# Tuning a nanobody against a VapC ribonuclease

This nanobody covers a mostly helical patch on ribonuclease VapC from an Omnitrophica bacterium. One helix supplies much of the surface, mixing glutamates with uncharged side chains, and two segments nearer the N-terminus complete it.

Target sequence: MIVLDTHVLIWLALIPGNLSKTASARISEESLAISAIAFLEIGHLLRKGRLKISATLTEFVNSLIETYEIEVIPLTPEIVEISIALLPEVNADPADRIIAASAIYLNAPLVTKDKNLRKAKIVSTVW

Starting nanobody: DVQLQASGGGSVQAGGSLRLSCVASQNISDFFGVGWYRQVPGSQRERVALIFGDNIEYAGSVEGRFTISRDNAKNSIYLQMNNLKPEDSAVYYCRAVLTRAYWGQGTQVTVSS

Predicted structure:
């Protein structure tokens, strides 16, 4: 099992060329998971006009989850507890902390391009 | 209601080729994702290939040998299978995703050594 961050999920759906060869290989061979918080991030990008799709949020997200058979990880008290315990320098953004905490909770690698997460070694990362 | 009809299966010797076809009852350009799965009796279905937008993925066991494609004008999804091996023997199912998945009834592929 591997956890995708929100940008990786968006690139998988829309711009697969942005994925590294390593990330693409792992995505094609592993079971996939995402945090439910990724839906909020996608919605925010749509509302701000930073992401454009020819479908509703629901159509896009549900089709993506169903096609790739992605497991959706809920926001649980256990995951939130891990997220608040992360060091402040890791990332202040609540959504990024929840995504990293979800990967830690599952004992699963996080697929991310984020250099700070890859250097921090608080979670196993793939890029 | 969406119907998918899979065909093109058959028996072939190892090293041979087959092309599977799957015809949809509605315009396949409306589907976000399309794919092929296979199942050996007593096992779970495994994903063989998928298309979602511009992304195409293959199972590692078929990469380089199989090619998935779609033809929106013919409402069809294809799987070109080259260099077939006995372990490729299975019932092959096409799948199309709008917001939920729709399945074809399957077509048998049998590869003899």
């Amino acid at each position: 099992m591997i956890v995708l961050d929100t940008h990786v999920l968006i690139w998988l759906a829309l711009i697969p060329g942005n994925l590294s060869k390593t990330a693409s290989a792992r995505i094609s061979e592993e079971s996939l998971a995402i945090s439910a918080i990724a839906f909020l991030e996608i919605g925010h990008l749509l509302r701000k006009g930073r992401l454009k799709i020819s479908a509703t949020l629901t159509e896009f997200v549900n089709s993506l989850i169903e096609t790739y058979e992605i497991e959706v990880i809920p926001l649980t008290p256990e995951i939130v507890e891990i997220s608040i315990a992360l060091l402040p320098e890791v990332n202040a953004d609540p959504a990024d902390r929840i995504i990293a905490a979800s990967a830690i909770y599952l004992n699963a690698p996080l697929v991310t391009k984020d250099k700070n997460l890859r250097k921090a070694k608080i979670v196993s990362t793939v890029w | 209601d969406v119907q998918l009809q899979a065909s093109g299966g058959g028996s072939v010797q190892a090293g041979g080729s087959l092309r599977l076809s799957c015809v949809a009852s509605q315009n396949i350009s409306d589907f976000f994702g399309v794919g092929w799965y296979r199942q050996v009796p007593g096992s779970q279905r495994e994903r063989v290939a998928l298309i979602f937008g511009d992304n195409i993925e293959y199972a590692g066991s078929v990469e380089g040998r199989f090619t998935i494609s779609r033809d929106n004008a013919k409402n069809s999804i294809y799987l070109q299978m080259n260099n077939l091996k006995p372990e490729d023997s299975a019932v092959y199912y096409c799948r199309a995703v709008l917001t939920r998945a729709y399945w074809g009834q399957g077509t048998q592929v049998t590869v003899s050594s």

At the start, the binder's CDR2 lies across target A13, P16, S28 and S63 to Y68. CDR1 and CDR3 meet the main helix around target E59, S63 and E66, while framework Y37 and R47 engage target E69. Numbering is sequential along each chain, and every substitution is in the binder.

All structures and binding changes here come from computation rather than measurement. Each design is built on the best so far, the incumbent.

## Design 1: F32G

F32 in CDR1 rests against target A55, E59 and S63. With F32G, the design is predicted to roughly match the incumbent, which stays. Glycine only grazes S63, so the ring apparently contributes less than its contacts suggest.

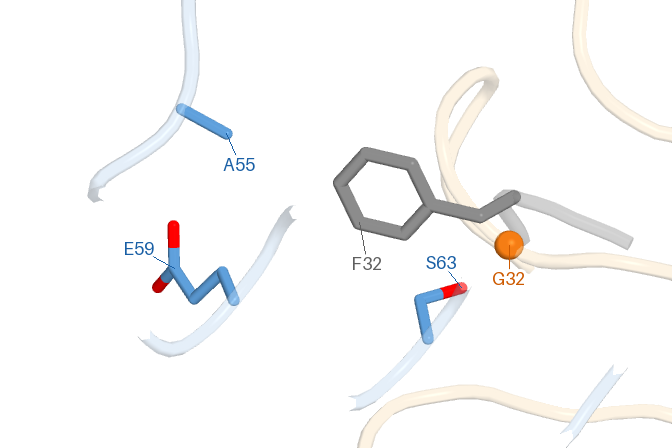
F32G beside target A55, E59 and S63, with the old side chain gray, the new one orange and target residues blue. The close-ups each come from a single predicted structure, whose polar contacts are dashed; the text goes by what most predictions agree on, which may be fewer bonds.

## Design 2: G33A

G33, also in CDR1, just brushes target T67. The G33A variant is predicted to be a far worse binder than the incumbent. No reliable complex emerges, but there may be no room here for even a methyl group.

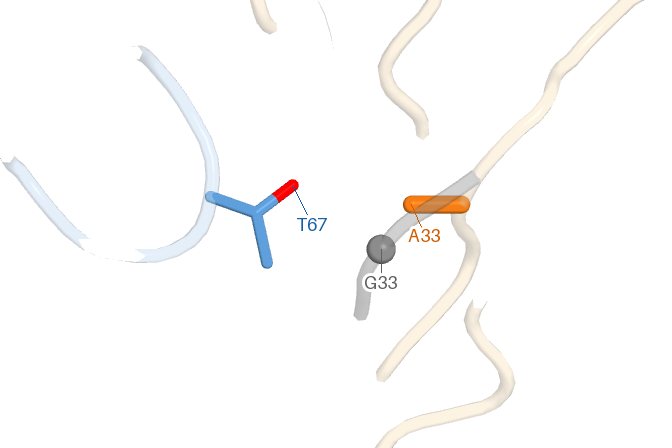
G33A beside target T67.

## Design 3: N55G

N55 in CDR2 sits against target P16 and hydrogen-bonds to target Y68. N55G seems to diminish predicted affinity sharply. The binding mode becomes uncertain, plausibly because glycine removes the amide and loosens the loop.

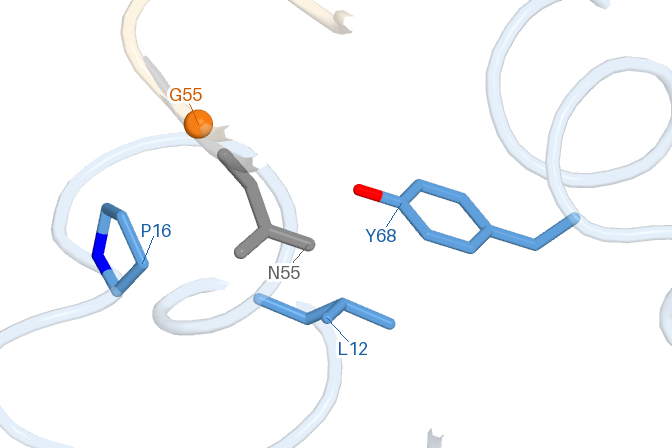
N55G with target L12, P16 and Y68.

## Design 4: L50Y

L50 in CDR2 lies against target T67 and Y68. L50Y is computed to underperform the incumbent by a wide margin. The nanobody cannot be placed with confidence, and the larger ring probably overfills the space leucine occupies.

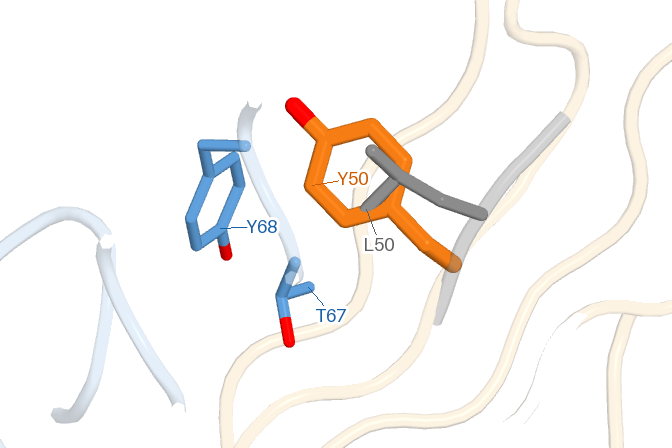
L50Y beside target T67 and Y68.

## Design 5: N55V

N55V puts a branched hydrocarbon where the amide meets target P16 and Y68. This variant is modelled as a much worse binder. There is no dependable structure to inspect, though valine's side chain cannot supply asparagine's hydrogen bond.

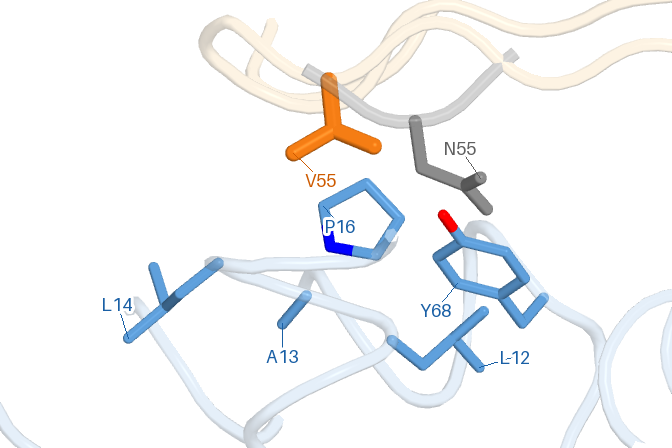
N55V among target L12, A13, L14, P16 and Y68.

## Design 6: F32V

F32V replaces the ring that touches target A55, E59 and S63. It appears to lower predicted affinity. Valine keeps only S63, and losses elsewhere include the salt bridge from binder R47 to target E69. Since glycine is tolerated, valine's branching near the backbone is a likelier cause than lost bulk.

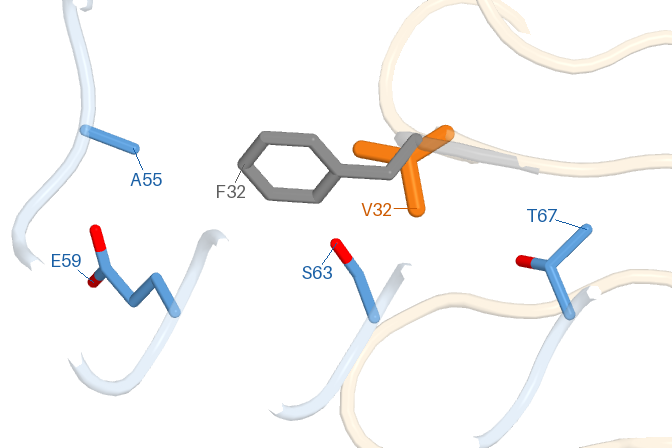
F32V with target A55, E59, S63 and T67.

## Design 7: N55I

N55I swaps the amide beside target P16 and Y68 for a larger hydrophobe. It is predicted to fall far behind the incumbent, with no trustworthy placement. Glycine, valine and isoleucine all fare alike, suggesting a need for asparagine's particular shape and hydrogen bonding.

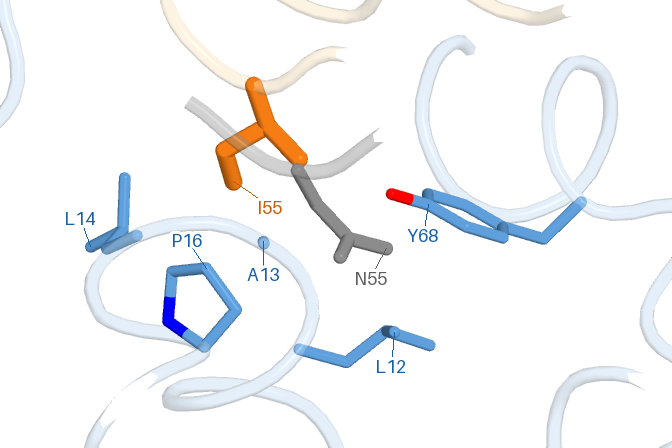
N55I among target L12, A13, L14, P16 and Y68.

## Design 8: F32L

F32L makes the side chain facing target A55, E59 and S63 aliphatic. The variant is predicted to bind better and becomes the incumbent.

Leucine itself retains only S63, but CDR3 shifts: binder R95, L98 and T99 gain packing against target E66, E59 and N62, respectively, while some other CDR3 contacts disappear. Leucine branches farther from the backbone than valine and may let that loop settle more comfortably.

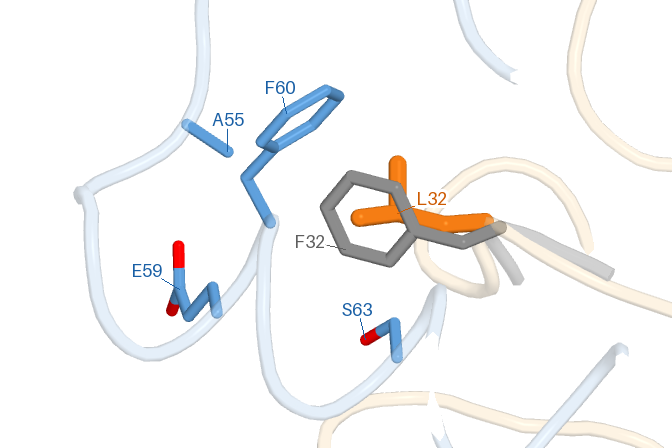
F32L with target A55, E59, F60 and S63.

## Design 9: L50V/V97I

Binder L50 contacts target T67 and Y68, and V97 in CDR3 contacts target S63 and E66. L50V/V97I seems to weaken predicted affinity. Both positions keep their partners and I97 adds target T67, but binder Y37 and R47 lose their polar bonds to target E69. New framework bonds, including a salt bridge from binder R45 to E69, may not compensate. Neither substitution can be blamed alone.

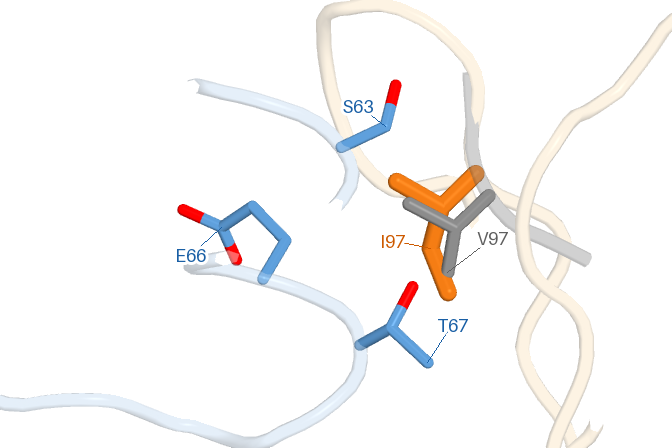
V97I beside target S63, E66 and T67.

## Design 10: G33S/V97N

Binder G33 skims target T67, while V97 leans on target S63 and E66. G33S/V97N is expected to underperform the incumbent badly, and yields no convincing complex. Serine could crowd position 33 as alanine may have, or asparagine could bury an unsatisfied polar group.

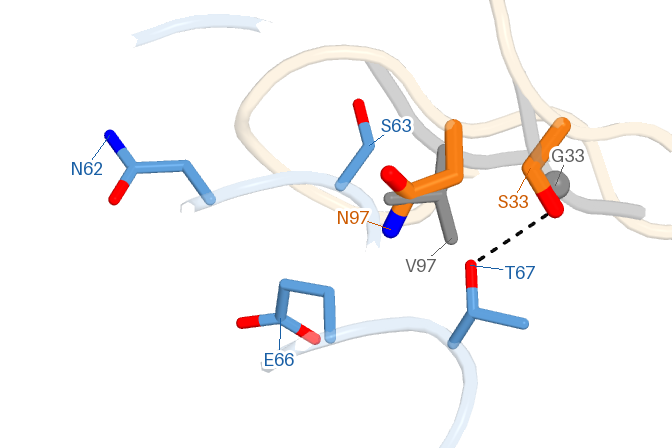
G33S/V97N with target N62, S63, E66 and T67.

## Design 11: T99M

T99 in CDR3 touches target N62, and its backbone hydrogen-bonds to target S63. The T99M variant is predicted to be about as good a binder as the incumbent and is not kept. Methionine preserves both interactions and reaches target T58 and E59, perhaps paying for that reach in lost flexibility.

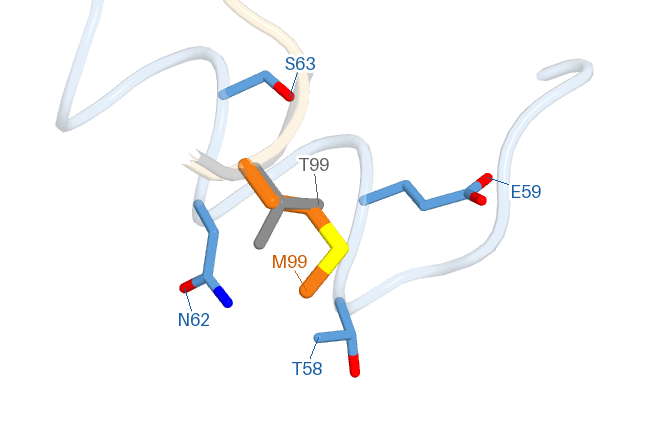
T99M along target T58, E59, N62 and S63.

## Design 12: R95K/L98A

In CDR3, R95 holds target E66 through packing, a salt bridge and a hydrogen bond to its backbone, and L98 touches target E59. R95K/L98A appears to reduce computed affinity.

Lysine keeps only the hydrogen bond, and A98 trades E59 for a backbone bond to target S63. Binder R47 also loses its salt bridge with target E69. Lost charge pairing is a plausible cause, though the two substitutions are not separated.

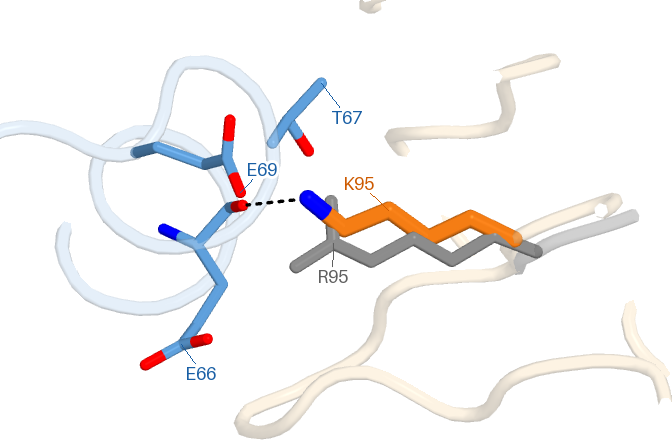
R95K beside target E66, T67 and E69.

## Design 13: G53L

G53 in CDR2 makes only glancing contact with target A13. G53L is predicted to outperform the incumbent and is carried forward.

Leucine lightly brushes target A13, L14 and F60. Nearby, binder F52 gains target F60, and binder N55 exchanges its hydrogen bond to target Y68 for one to the backbone of A13. The benefit may come from reseating CDR2 on this nonpolar patch.

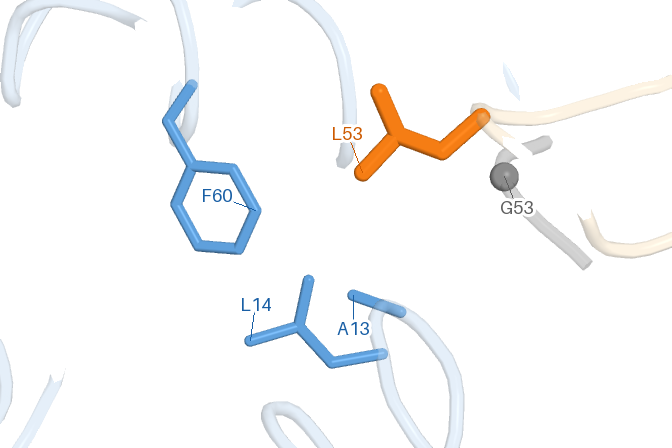
G53L near target A13, L14 and F60.

## Design 14: N55S/V97L

Binder N55 now bonds to the backbone of target L12 and A13 and rests on P16, while V97 meets target S63 and E66. The N55S/V97L variant is modelled as a far worse binder. Its orientation is unresolved, so serine may be too short for those bonds, leucine may fit poorly, or both.

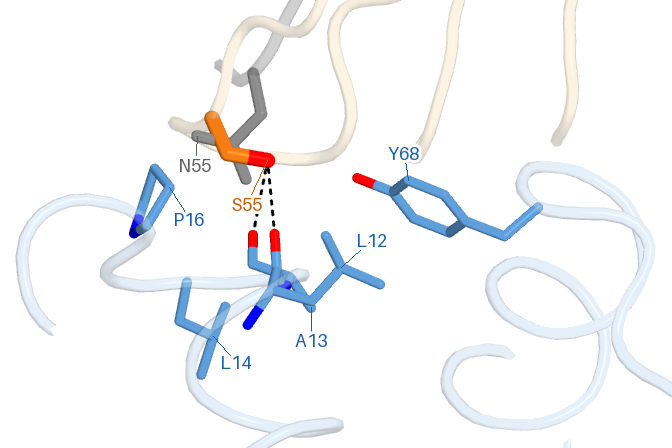
N55S among target L12, A13, L14, P16 and Y68.

## Design 15: I56P/T99M

I56 in CDR2 has no consistent target contact, and binder T99 engages target N62 and S63. I56P/T99M seems to enhance predicted affinity, and both substitutions are kept.

M99 adds target E59, while P56 still has no regular partner. T99M alone is neutral on an earlier incumbent, so proline may help by stiffening CDR2, or the gain may depend on the combination.

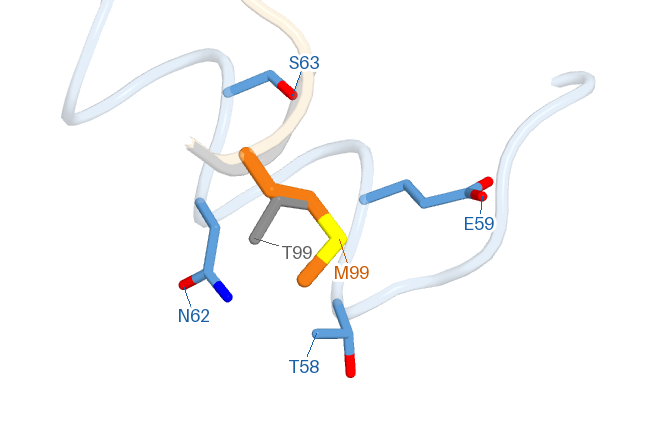
T99M with target T58, E59, N62 and S63.

## Design 16: E57Q/L98S

E57 in CDR2 touches target S28, and binder L98 now only grazes target E59 and S63. E57Q/L98S is computed to stand about level with the incumbent, which remains. Q57 moves to target Y68, and the S98 backbone bonds to S63. Neither the charge nor the leucine looks essential, although opposing effects could cancel.

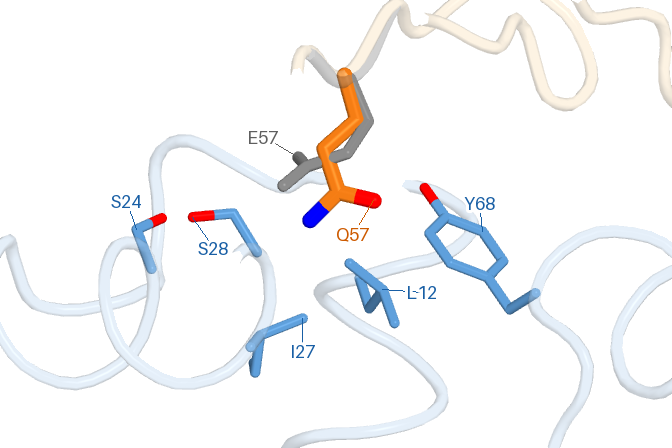
E57Q near target S24, I27, S28 and Y68.

## Design 17: D30I/E57M

D30 in CDR1 makes no lasting target contact, and binder E57 sits by target S28. The D30I/E57M variant is predicted to be a better binder and takes over as incumbent. M57 spans target S28 and Y68, where a flexible nonpolar chain may suit the aromatic ring. I30 gains no stable contact, but an indirect contribution cannot be excluded.

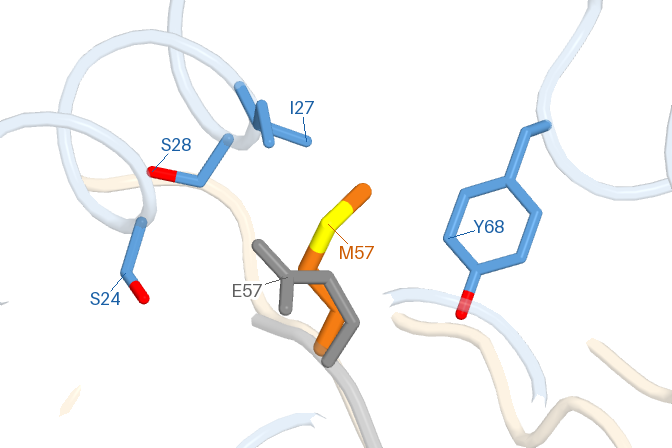
E57M near target S24, I27, S28 and Y68.

## The best design and what this target wants

Design 17 is the overall best, carrying D30I/F32L/G53L/I56P/E57M/T99M. It is predicted to bind far better than the starting nanobody, with a confidently modelled interface.

Final sequence: DVQLQASGGGSVQAGGSLRLSCVASQNISIFLGVGWYRQVPGSQRERVALIFLDNPMYAGSVEGRFTISRDNAKNSIYLQMNNLKPEDSAVYYCRAVLMRAYWGQGTQVTVSS

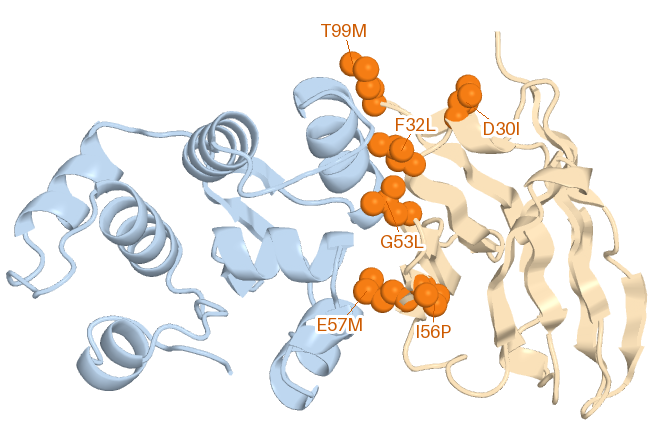
The final complex, with the target pale blue, the binder pale orange and side chains that differ from the start as orange spheres.

The predictions favor a nonpolar CDR2 core with one precise polar anchor. Binder F52, never varied, spreads over target A13, F60, S63, L64, T67 and Y68, with binder L50 alongside. Binder N55 bonds to the target backbone near P16, and every design replacing it fares much worse.

The target's acidic edge is met by arginines, binder R95 at target E66 and binder R47 at target E69, supported by binder Y37. Along the main helix, the predictions favor aliphatic side chains, binder L32 and V97, near target S63.

The room for predicted gains lies around this core, in leucine at binder positions 32 and 53 and in the pairs I56P/T99M and D30I/E57M. The predictions argue against enlarging binder G33, putting tyrosine at 50 or valine at 32, and disturbing the salt bridges. Extra contacts alone are a poor guide, since L32 touches less of the target than phenylalanine and is still preferred.